# Antibody Fv variants against UPF0235 protein AUK26_00230

Sequence of the target, the bacterial UPF0235 protein AUK26_00230: MAGSSISIRETAAGVIFRVRVVPRASRSEVAGVQGDALKLRITAPPVEGKANEECIRLLAETLGVKKGRVAIIAGHASRTKTVVVAGIRPEAVAALCMAG

Starting Fv, with heavy (HC) and light (LC) chains each numbered sequentially: VH: QVQLVQSGAEVKKPGASVKVSCKASGYTSTGDSDHWVRQAPGQGLEWMGYIYGDETYRKYNEKFKGKATMTSDTSASTAYMELSSLRSDDTAVYYCARVSFDNGRSRFYWGQGTTVTVSS VL: DIVMTQSPSTLSASVGDRVTITCKASQSIDKYLAWYQQKPGKAPKLLISDATKLQSGVPSRFSGSGSGTEFTLTISSLQPDDFATYFCQQYFSTRLTFGQGTKLEIK

Folding the sequences together gives this model.
């Protein structure tokens, strides 16, 4: 099935999905789906440490979890990153895809 | 840092029920999940299901649907697993295991186990 | 179900030996594998998580390697305290599955 939604994998350690980061935005926000990833606009410049920190902060705030529950597990230097979020259901991520 | 303490051993007759408790000391999070795992005498570990601490979701191994009921009490930091209509082959050690994710690492905490013996 | 297959099922060894236990997954589980030690009458003790991450308080003679479908637990120099049963466990899925175990016996 070719859907517009992203791949969301539920593991015992958390929910895993891909994000596509657009830096230097006027505000940080979830911006729907781009390709196979949840699109995130972030205010931080495209410097790995700053972009990654803002990505984690935005996801934690949006999903209602502490920052320690969010980690980037692949693509630290890429605009397309793989993240894991503990303490949520996959439906929470799916809902962000639909809010676009 | 998280310690899981389970209720004591139980001896039951066939047809009875038992409710095992698993109390977490220290930190408790709504995002953590508690898994229940059994180990029959001389056997390996068998997953029974899991529950989020706030009871927003639970999932059972199909083998244990109708046998096991998992609940949680966040105010008491305690998860429960009830077994109904006990049979002799329900004799096992029952473990709770908490899965947490923090600071990019997966953490697993196990209770000490609760022996349930079913005999006539 | 993701089937976890351990080998060998029983291993006889002497103090000081290097021991290797293998765990194979029926599908890729990436790095989401844990190793446990269990002694009779005791709960499983977590040794290694994420395939390679040694847990606090676990002796450095224990190490883990692998990713995807094949994983190895190594004990570099066996000590008397290491005679136990060892399990692998995947957590790639919320439905946890375990290897059948490897009983490590004194020779």
């Amino acid at each position: 099935m070719a859907g517009s939604s992203i791949s969301i994998r539920e593991t015992a350690a958390g929910v895993i999905f891909r994000v596509r980061v657009v830096p230097r935005a006027s505000r940080s926000e979830v911006a729907g789906v781009q390709g196979d990833a949840l699109k995130l606009r972030i205010t931080a410049p495209p410097v790995e440490g700053k972009a990654n920190e803002e990505c984690i902060r935005l996801l934690a705030e949006t999903l209602g979890v502490k920052k320690g529950r969010v980690a980037i597990i692949a693509g630290h230097a890429s605009r397309t990153k793989t993240v894991v979020v503990a303490g949520i259901r996959p439906e929470a991520v799916a809902a962000l895809c639909m809010a676009g | 840092q998280v310690q899981l303490v389970q209720s004591g051993a139980e001896v039951k007759k066939p047809g009875a029920s038992v409710k095992v408790s698993c109390k977490a000391s220290g930190y408790t999070s709504t995002g953590d999940s508690d898994h229940w795992v059994r180990q029959a005498p001389g056997q390996g570990l068998e997953w029974m299901g899991y529950i989020y601490g706030d009871e927003t979701y639970r999932k059972y191994n199909e083998k244990f649907k109708g046998k096991a009921t998992m609940t949680s009490d966040t105010s008491a930091s305690t998860a429960y697993m009830e077994l109904s209509s006990l049979r002799s082959d329900d004799t096992a050690v029952y473990y709770c295991a908490r899965v947490s994710f923090d600071n990019g690492r997966s953490r697993f905490y196990w209770g000490q186990g609760t022996t349930v013996t079913v005999s006539s | 179900d993701i089937v976890m297959t351990q080998s060998p099922s029983t291993l006889s060894a002497s103090v000081g030996d290097r021991v290797t236990i293998t765990c194979k997954a029926s599908q890729s589980i990436d790095k989401y594998l844990a190793w446990y030690q269990q002694k009779p009458g005791k709960a499983p003790k977590l040794l290694i998580s994420d395939a390679t991450k040694l847990q606090s308080g676990v002796p450095s003679r224990f190490s883990g390697s692998g990713s995807g479908t094949e994983f190895t637990l190594t004990i570099s120099s066996l000590q008397p305290d290491d005679f136990a049963t060892y399990f692998c466990q995947q957590y790639f899925s919320t439905r946890l599955t375990f290897g059948q175990g490897t009983k490590l016996e004194i020779k």

All structures and binding effects described here were computed, and none was measured.

## CDR-H1, CDR-H3 and the light-chain aromatics

The first mutant carried HC D32W, in CDR-H1. Its predicted interface with the target was far worse than that of the starting design, which remained the running best. HC Asp32 had formed a salt bridge with Arg69, in a helix of the target, whereas the tryptophan mutant could not be placed on the target with confidence. The change both removed a negative charge and added a bulky ring, so the lost charge pairing, crowding, or both may have been responsible.

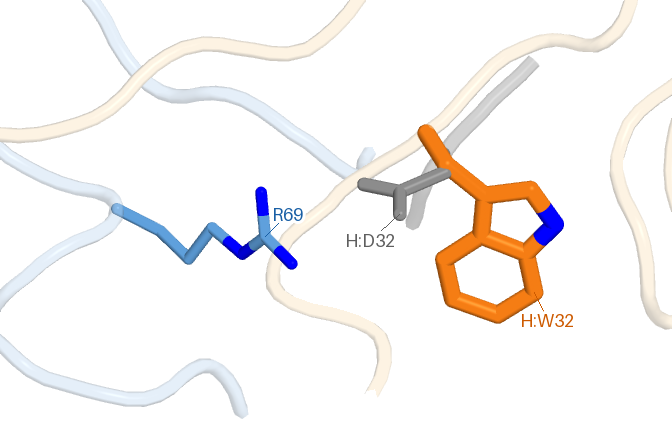
HC D32W laid onto the earlier design's pose near target Arg69, with the old side chain in gray, the new one in orange and the target residue in blue. Throughout, dashed lines are the polar contacts of just the one model drawn; a bond that most other predictions lack is treated as absent in the text.

The next mutant carried LC F92Y, in CDR-L3. As far as predicted binding went, the change was beneficial, and it was carried forward. LC Phe92 had rested against Arg9, on a strand of the target, and Tyr92 did the same. An aromatic ring can lie along an arginine side chain, and the added hydroxyl may have suited these polar surroundings, although the contacts alone did not account for the gain.

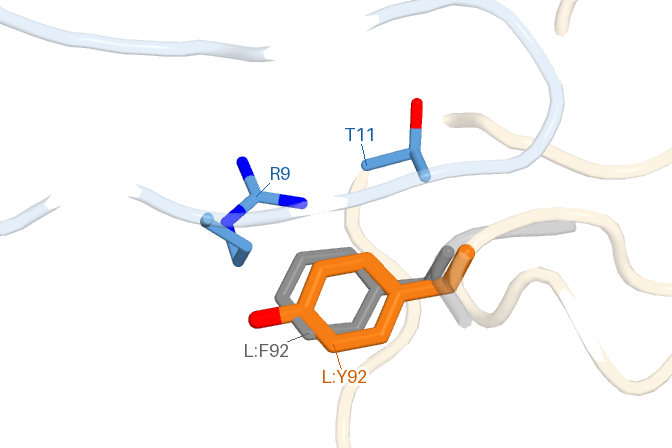
LC F92Y, shown with target Arg9 and Thr11.

HC V99Y, in CDR-H3, was then combined with LC Y32V, in CDR-L1. The predicted effect was much weaker binding, and neither change was kept. In the running best, HC Val99 only grazed target Ala12, while LC Tyr32 lay against target Ala13 and Ile16. No reliable binding arrangement emerged for the mutant. A tyrosine at HC 99 may have been too large for the space beside Ala12, and a valine at LC 32 too short to cover the nonpolar surface beneath the ring, but the two effects could not be separated.

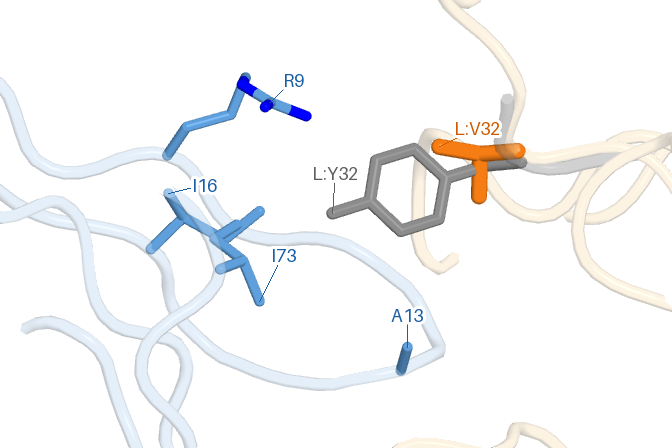
LC Y32V laid onto the earlier design's pose, with target Arg9, Ala13, Ile16 and Ile73.

LC Y32E altered the same CDR-L1 position alone. It was predicted to destabilize the complex greatly, and the running best was retained. Where LC Tyr32 had covered target Ala13 and Ile16, the glutamate mutant had no well-defined position on the target. Those target side chains are pure hydrocarbon and cannot compensate a carboxylate for the water it sheds on burial, so this site probably needed the ring's nonpolar surface.

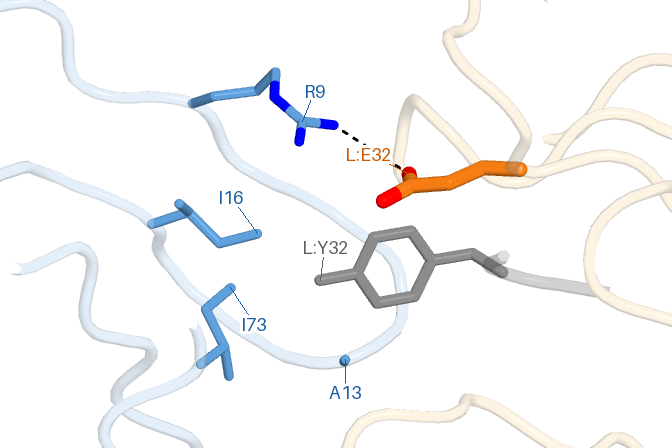
LC Y32E, shown with target Arg9, Ala13, Ile16 and Ile73.

## CDR-L1 and CDR-L3

Another CDR-L1 mutant carried LC D30S. Relative to the running best, it was predicted to be a better binder, and the change was adopted. Neither LC Asp30 nor the small, uncharged serine that replaced it made a persistent contact with the target, so direct contacts did not explain the improvement.

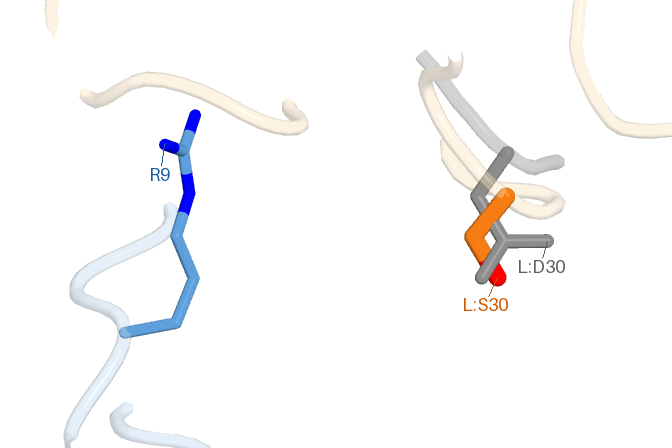
LC D30S, shown with target Arg9.

With LC T94A, in CDR-L3, the modelled interface was far worse than that of the running best, and threonine was retained. LC Thr94 had packed against target Glu10. Ala94 still met Glu10, formed a main-chain hydrogen bond with it and also touched target Thr11.

Contacts shifted elsewhere as well. HC Tyr50 lost its hydrogen bond to target Arg89, HC Tyr52 traded its packing against Arg89 for target Gly87 and Ile88, and HC Tyr57 gained a hydrogen bond to Glu10. LC Tyr32 no longer rested on target Ala13. The branched threonine may therefore have helped to position both chains on the target, and the new contacts apparently did not make up for those lost.

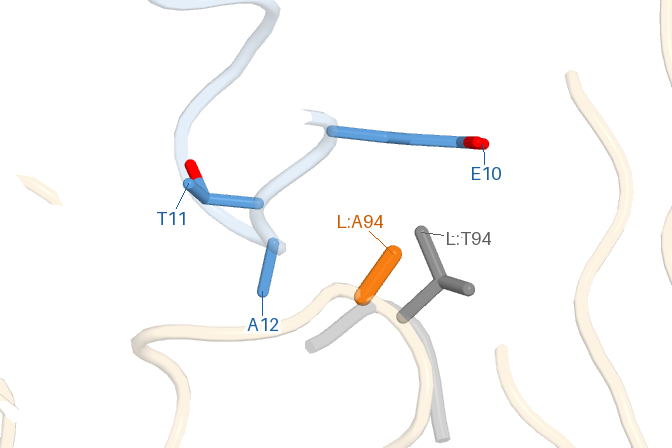
LC T94A, shown with target Glu10, Thr11 and Ala12.

The neighbouring position received the change LC S93I. In terms of predicted binding it was strongly detrimental, and it was dropped. LC Ser93 had made only glancing contact with the target stretch from Arg9 to Ala12, yet with isoleucine the complex could not be modelled confidently. A bulky, β-branched side chain may have crowded this stretch or distorted CDR-L3. Light contact evidently did not mean that the position would accept any residue.

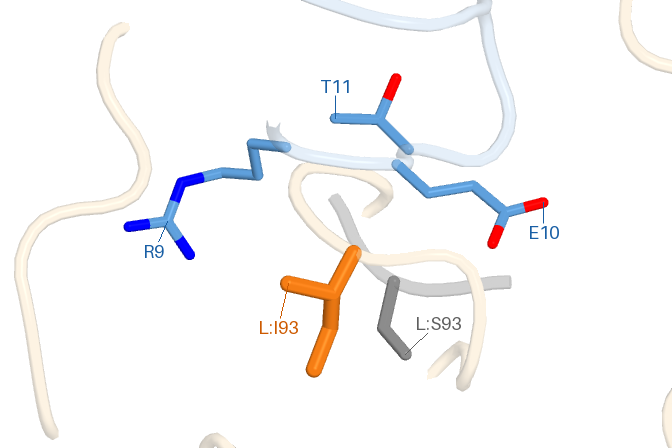
LC S93I, shown with target Arg9, Glu10 and Thr11.

The next mutant, LC Y32F, removed the hydroxyl from the CDR-L1 tyrosine. Its expected effect was stronger binding, and it became the running best. LC Phe32 kept the tyrosine's contacts with target Ala13 and Ile16 and added Thr11 and Ile73, both on target strands. Without a polar tip to satisfy, the ring could plausibly settle further onto this largely hydrophobic patch. That reading also fitted the earlier losses with glutamate and, less directly, with the valine double mutant.

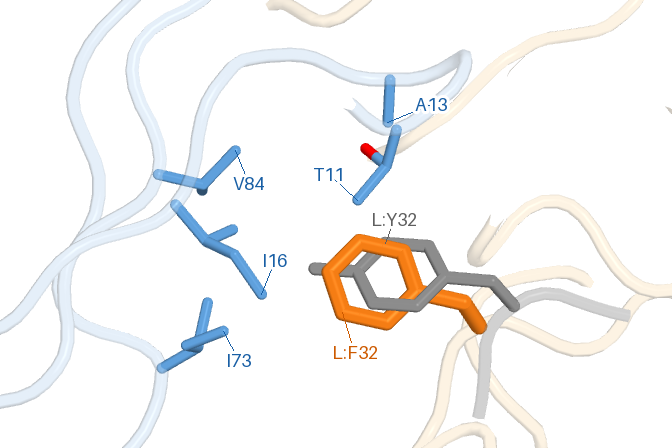
LC Y32F, shown with target Thr11, Ala13, Ile16, Ile73 and Val84.

## Around target Arg9, Ala12, Ala13 and Arg69

HC V99P and LC Y92W were introduced together. The pair was predicted to stabilize the complex, and both changes were carried forward. In the running best, HC Val99 now packed against target Ala12, and Pro99 preserved that contact. LC Trp92, like Tyr92 in that design, made a backbone hydrogen bond to target Arg9 and lay against Arg9 and Ile16. A backbone hydrogen bond between HC Thr30 and target Arg69 was lost.

No new contact accounted for the gain. The larger indole may have covered its partners more fully, or proline may have stiffened the base of CDR-H3 while staying compact, but neither change was tested alone.

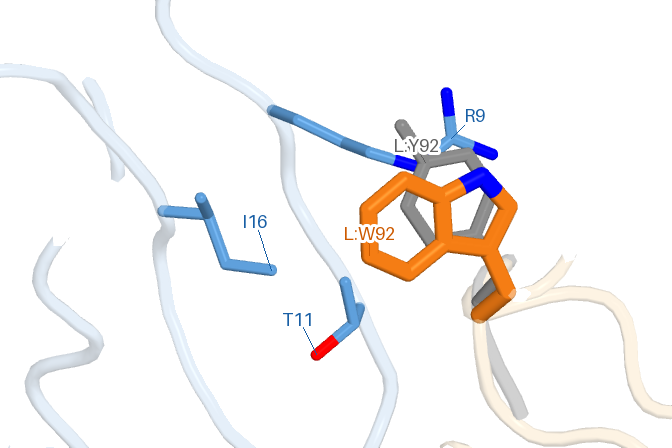
LC Y92W, shown with target Arg9, Thr11 and Ile16.

HC S106G, further along CDR-H3, made the Fv a poorer predicted binder than the running best and was not kept. HC Ser106 had just brushed target Ala13, and Gly106 had no consistent contact with the target. Because so little contact was at stake, the extra backbone freedom of glycine may have contributed, as a more flexible loop costs more to order on binding.

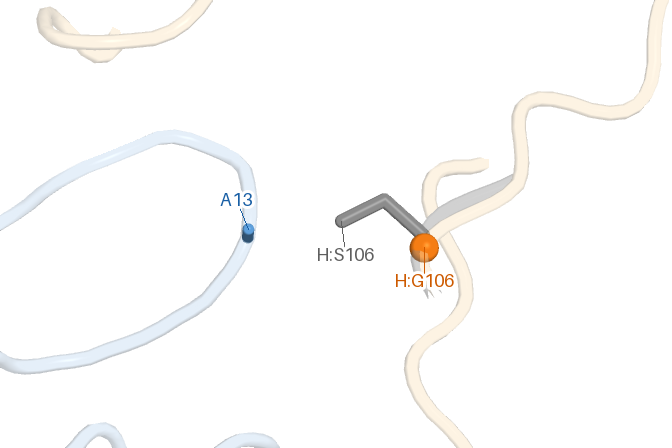
HC S106G, shown with target Ala13.

For HC G31T, in CDR-H1, the computed interface was about as good as that of the running best, which stayed in place. HC Gly31 had scarcely reached target Arg69 and Gly87, whereas Thr31 hydrogen-bonded to Arg69 and packed against Gly87. The cost of desolvating polar groups, or of restricting a backbone suited to glycine, may have offset the added contacts.

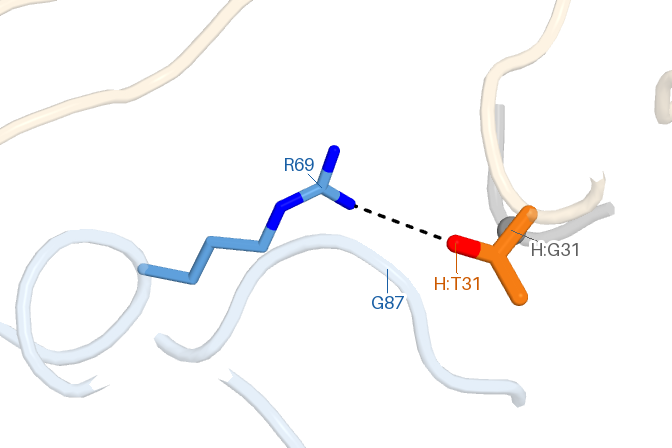
HC G31T, shown with target Arg69 and Gly87.

## CDR-L3 and CDR-H2

The mutant LC W92E placed an acidic side chain opposite target Arg9. For predicted binding to the target this was detrimental, and tryptophan was retained. LC Glu92 formed a salt bridge with Arg9 but gave up the tryptophan's backbone hydrogen bond and its packing against target Arg9 and Ile16. In addition, LC Phe32 lost contact with target Thr11 and Ile73, and HC Phe101 with target Ala13. A broad aromatic face thus seemed more valuable here than a complementary charge, perhaps because it also supported the surrounding hydrophobic contacts.

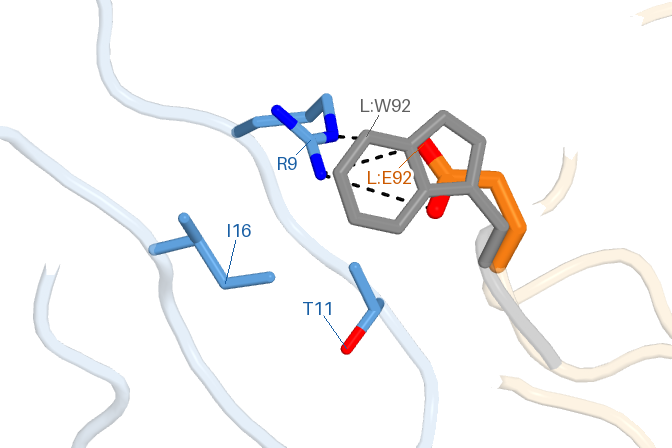
LC W92E, shown with target Arg9, Thr11 and Ile16.

LC Y91L and LC S93H were combined on either side of the tryptophan. Binding was predicted to become much weaker, and both were discarded. LC Leu91 kept the tyrosine's main-chain hydrogen bond with target Ala12 but packed against Ala12 instead of Ala13. LC His93 skimmed only target Arg9 and Ala12, where serine had also skimmed Glu10 and Thr11.

Across the interface, hydrogen bonds from HC Tyr50 to target Arg89 and from HC Tyr52 to the backbone of target Ile88 disappeared, as did the contact of HC Phe101 with Ala13. HC Tyr27 instead leaned on target Lys66 and Arg69 and hydrogen-bonded to the Lys66 backbone. This pattern suggested that the Fv had shifted on the target, though neither change could be singled out as the cause.

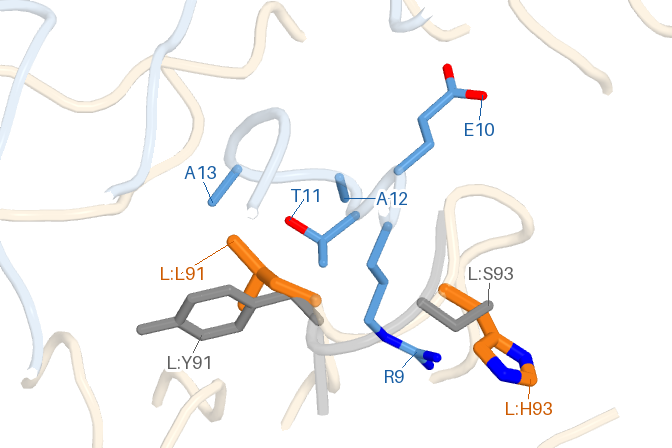
LC Y91L and LC S93H, shown with target Arg9, Glu10, Thr11, Ala12 and Ala13.

Another mutant paired HC Y57A, in CDR-H2, with LC S93Y. Its computed outcome was a less stable complex, so the running best stood. HC Tyr57 had lain against target Arg89, which Ala57 hardly reached, and LC Tyr93 kept only the serine's faint contacts with target Arg9 and Ala12.

HC Tyr50 lost its hydrogen bonds to target Glu10 and Arg89, and HC Tyr52 lost its bond to the backbone of target Ile88. In exchange, HC Tyr27 met target Lys66 and Arg69, and HC Ser29 hydrogen-bonded to the backbone of target Gly87. Removing a ring beside Arg89 could have loosened CDR-H2, but the similar rearrangement in the preceding mutant also left bulk at LC 93 as a possible cause.

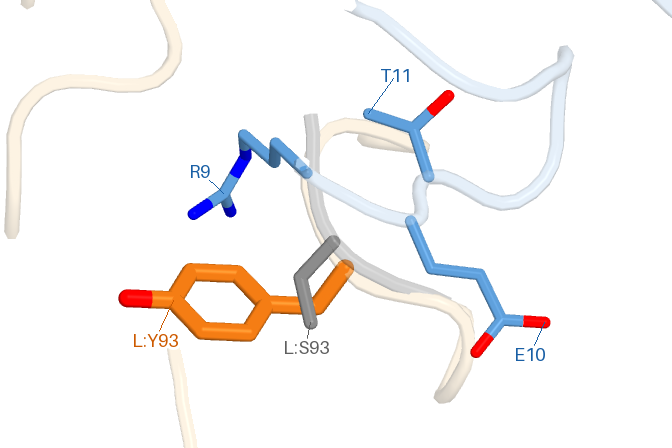
LC S93Y, shown with target Arg9, Glu10 and Thr11.

Relative to the running best, LC S93D gave a roughly equivalent predicted binder, and serine was retained. LC Asp93 made the same marginal contacts with target Arg9 through Ala12 and formed no salt bridge with the arginine. Taken with the isoleucine mutant and the histidine and tyrosine double mutants, this suggested that the position accommodated short polar side chains more readily than bulky ones.

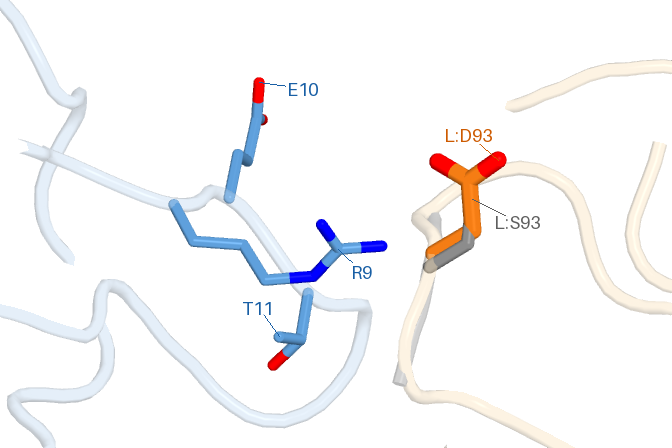
LC S93D, shown with target Arg9, Glu10 and Thr11.

## The interface as a whole

The best design overall differed from the start by HC V99P, LC D30S, LC Y32F and LC F92W, the last reached by way of tyrosine. Its predicted binding was far better than that of the starting design, and its interface was modelled with confidence.

Sequence of this design: VH: QVQLVQSGAEVKKPGASVKVSCKASGYTSTGDSDHWVRQAPGQGLEWMGYIYGDETYRKYNEKFKGKATMTSDTSASTAYMELSSLRSDDTAVYYCARPSFDNGRSRFYWGQGTTVTVSS VL: DIVMTQSPSTLSASVGDRVTITCKASQSISKFLAWYQQKPGKAPKLLISDATKLQSGVPSRFSGSGSGTEFTLTISSLQPDDFATYFCQQYWSTRLTFGQGTKLEIK

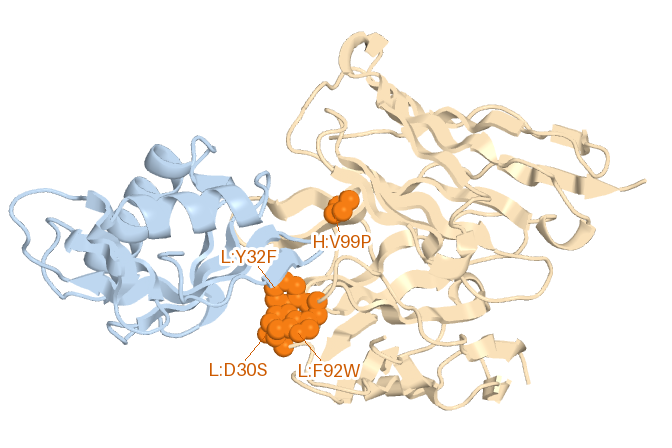
The whole final complex, with the target in pale blue, the binder in pale orange and the side chains that differ from the start as orange spheres.

On the light chain, the predictions favored a nonpolar aromatic ring at LC 32, covering target Thr11, Ala13, Ile16 and Ile73, and a large aromatic at LC 92, against target Arg9 and Ile16. They also favored a short polar residue at LC 93, threonine at LC 94 against target Glu10 and Thr11, and, for unclear reasons, serine over aspartate at LC 30. LC Tyr91 held target Ala12 through its backbone and rested against Ala13, although it was never changed alone.

On the heavy chain, the favored design paired Asp32 with target Arg69, set a compact proline at position 99 beside target Ala12 and kept serine at position 106. HC Tyr50, Tyr52 and Tyr57 gathered around target Arg89, with hydrogen bonds extending to target Glu10 and the Ile88 backbone. HC Phe101 lay on target Ala13, Arg69, Ala71, Val84 and Ala86, HC Phe108 met Ala12, and HC Asn103 made a main-chain hydrogen bond with target Gly68. HC 50, 52, 101, 103 and 108 were never varied, so their roles rested on the modelled structure alone.

The predictions disfavored glutamate in place of the rings at LC 32 and LC 92, even where a salt bridge resulted. They also disfavored tryptophan in place of the acid at HC 32, bulk at LC 93, and trimming LC 94 to alanine or HC 106 to glycine. Overall, they favored aromatic cover of the target's nonpolar patch around Ile16, with the Arg69 salt bridge and the tyrosine contacts at Arg89 left intact.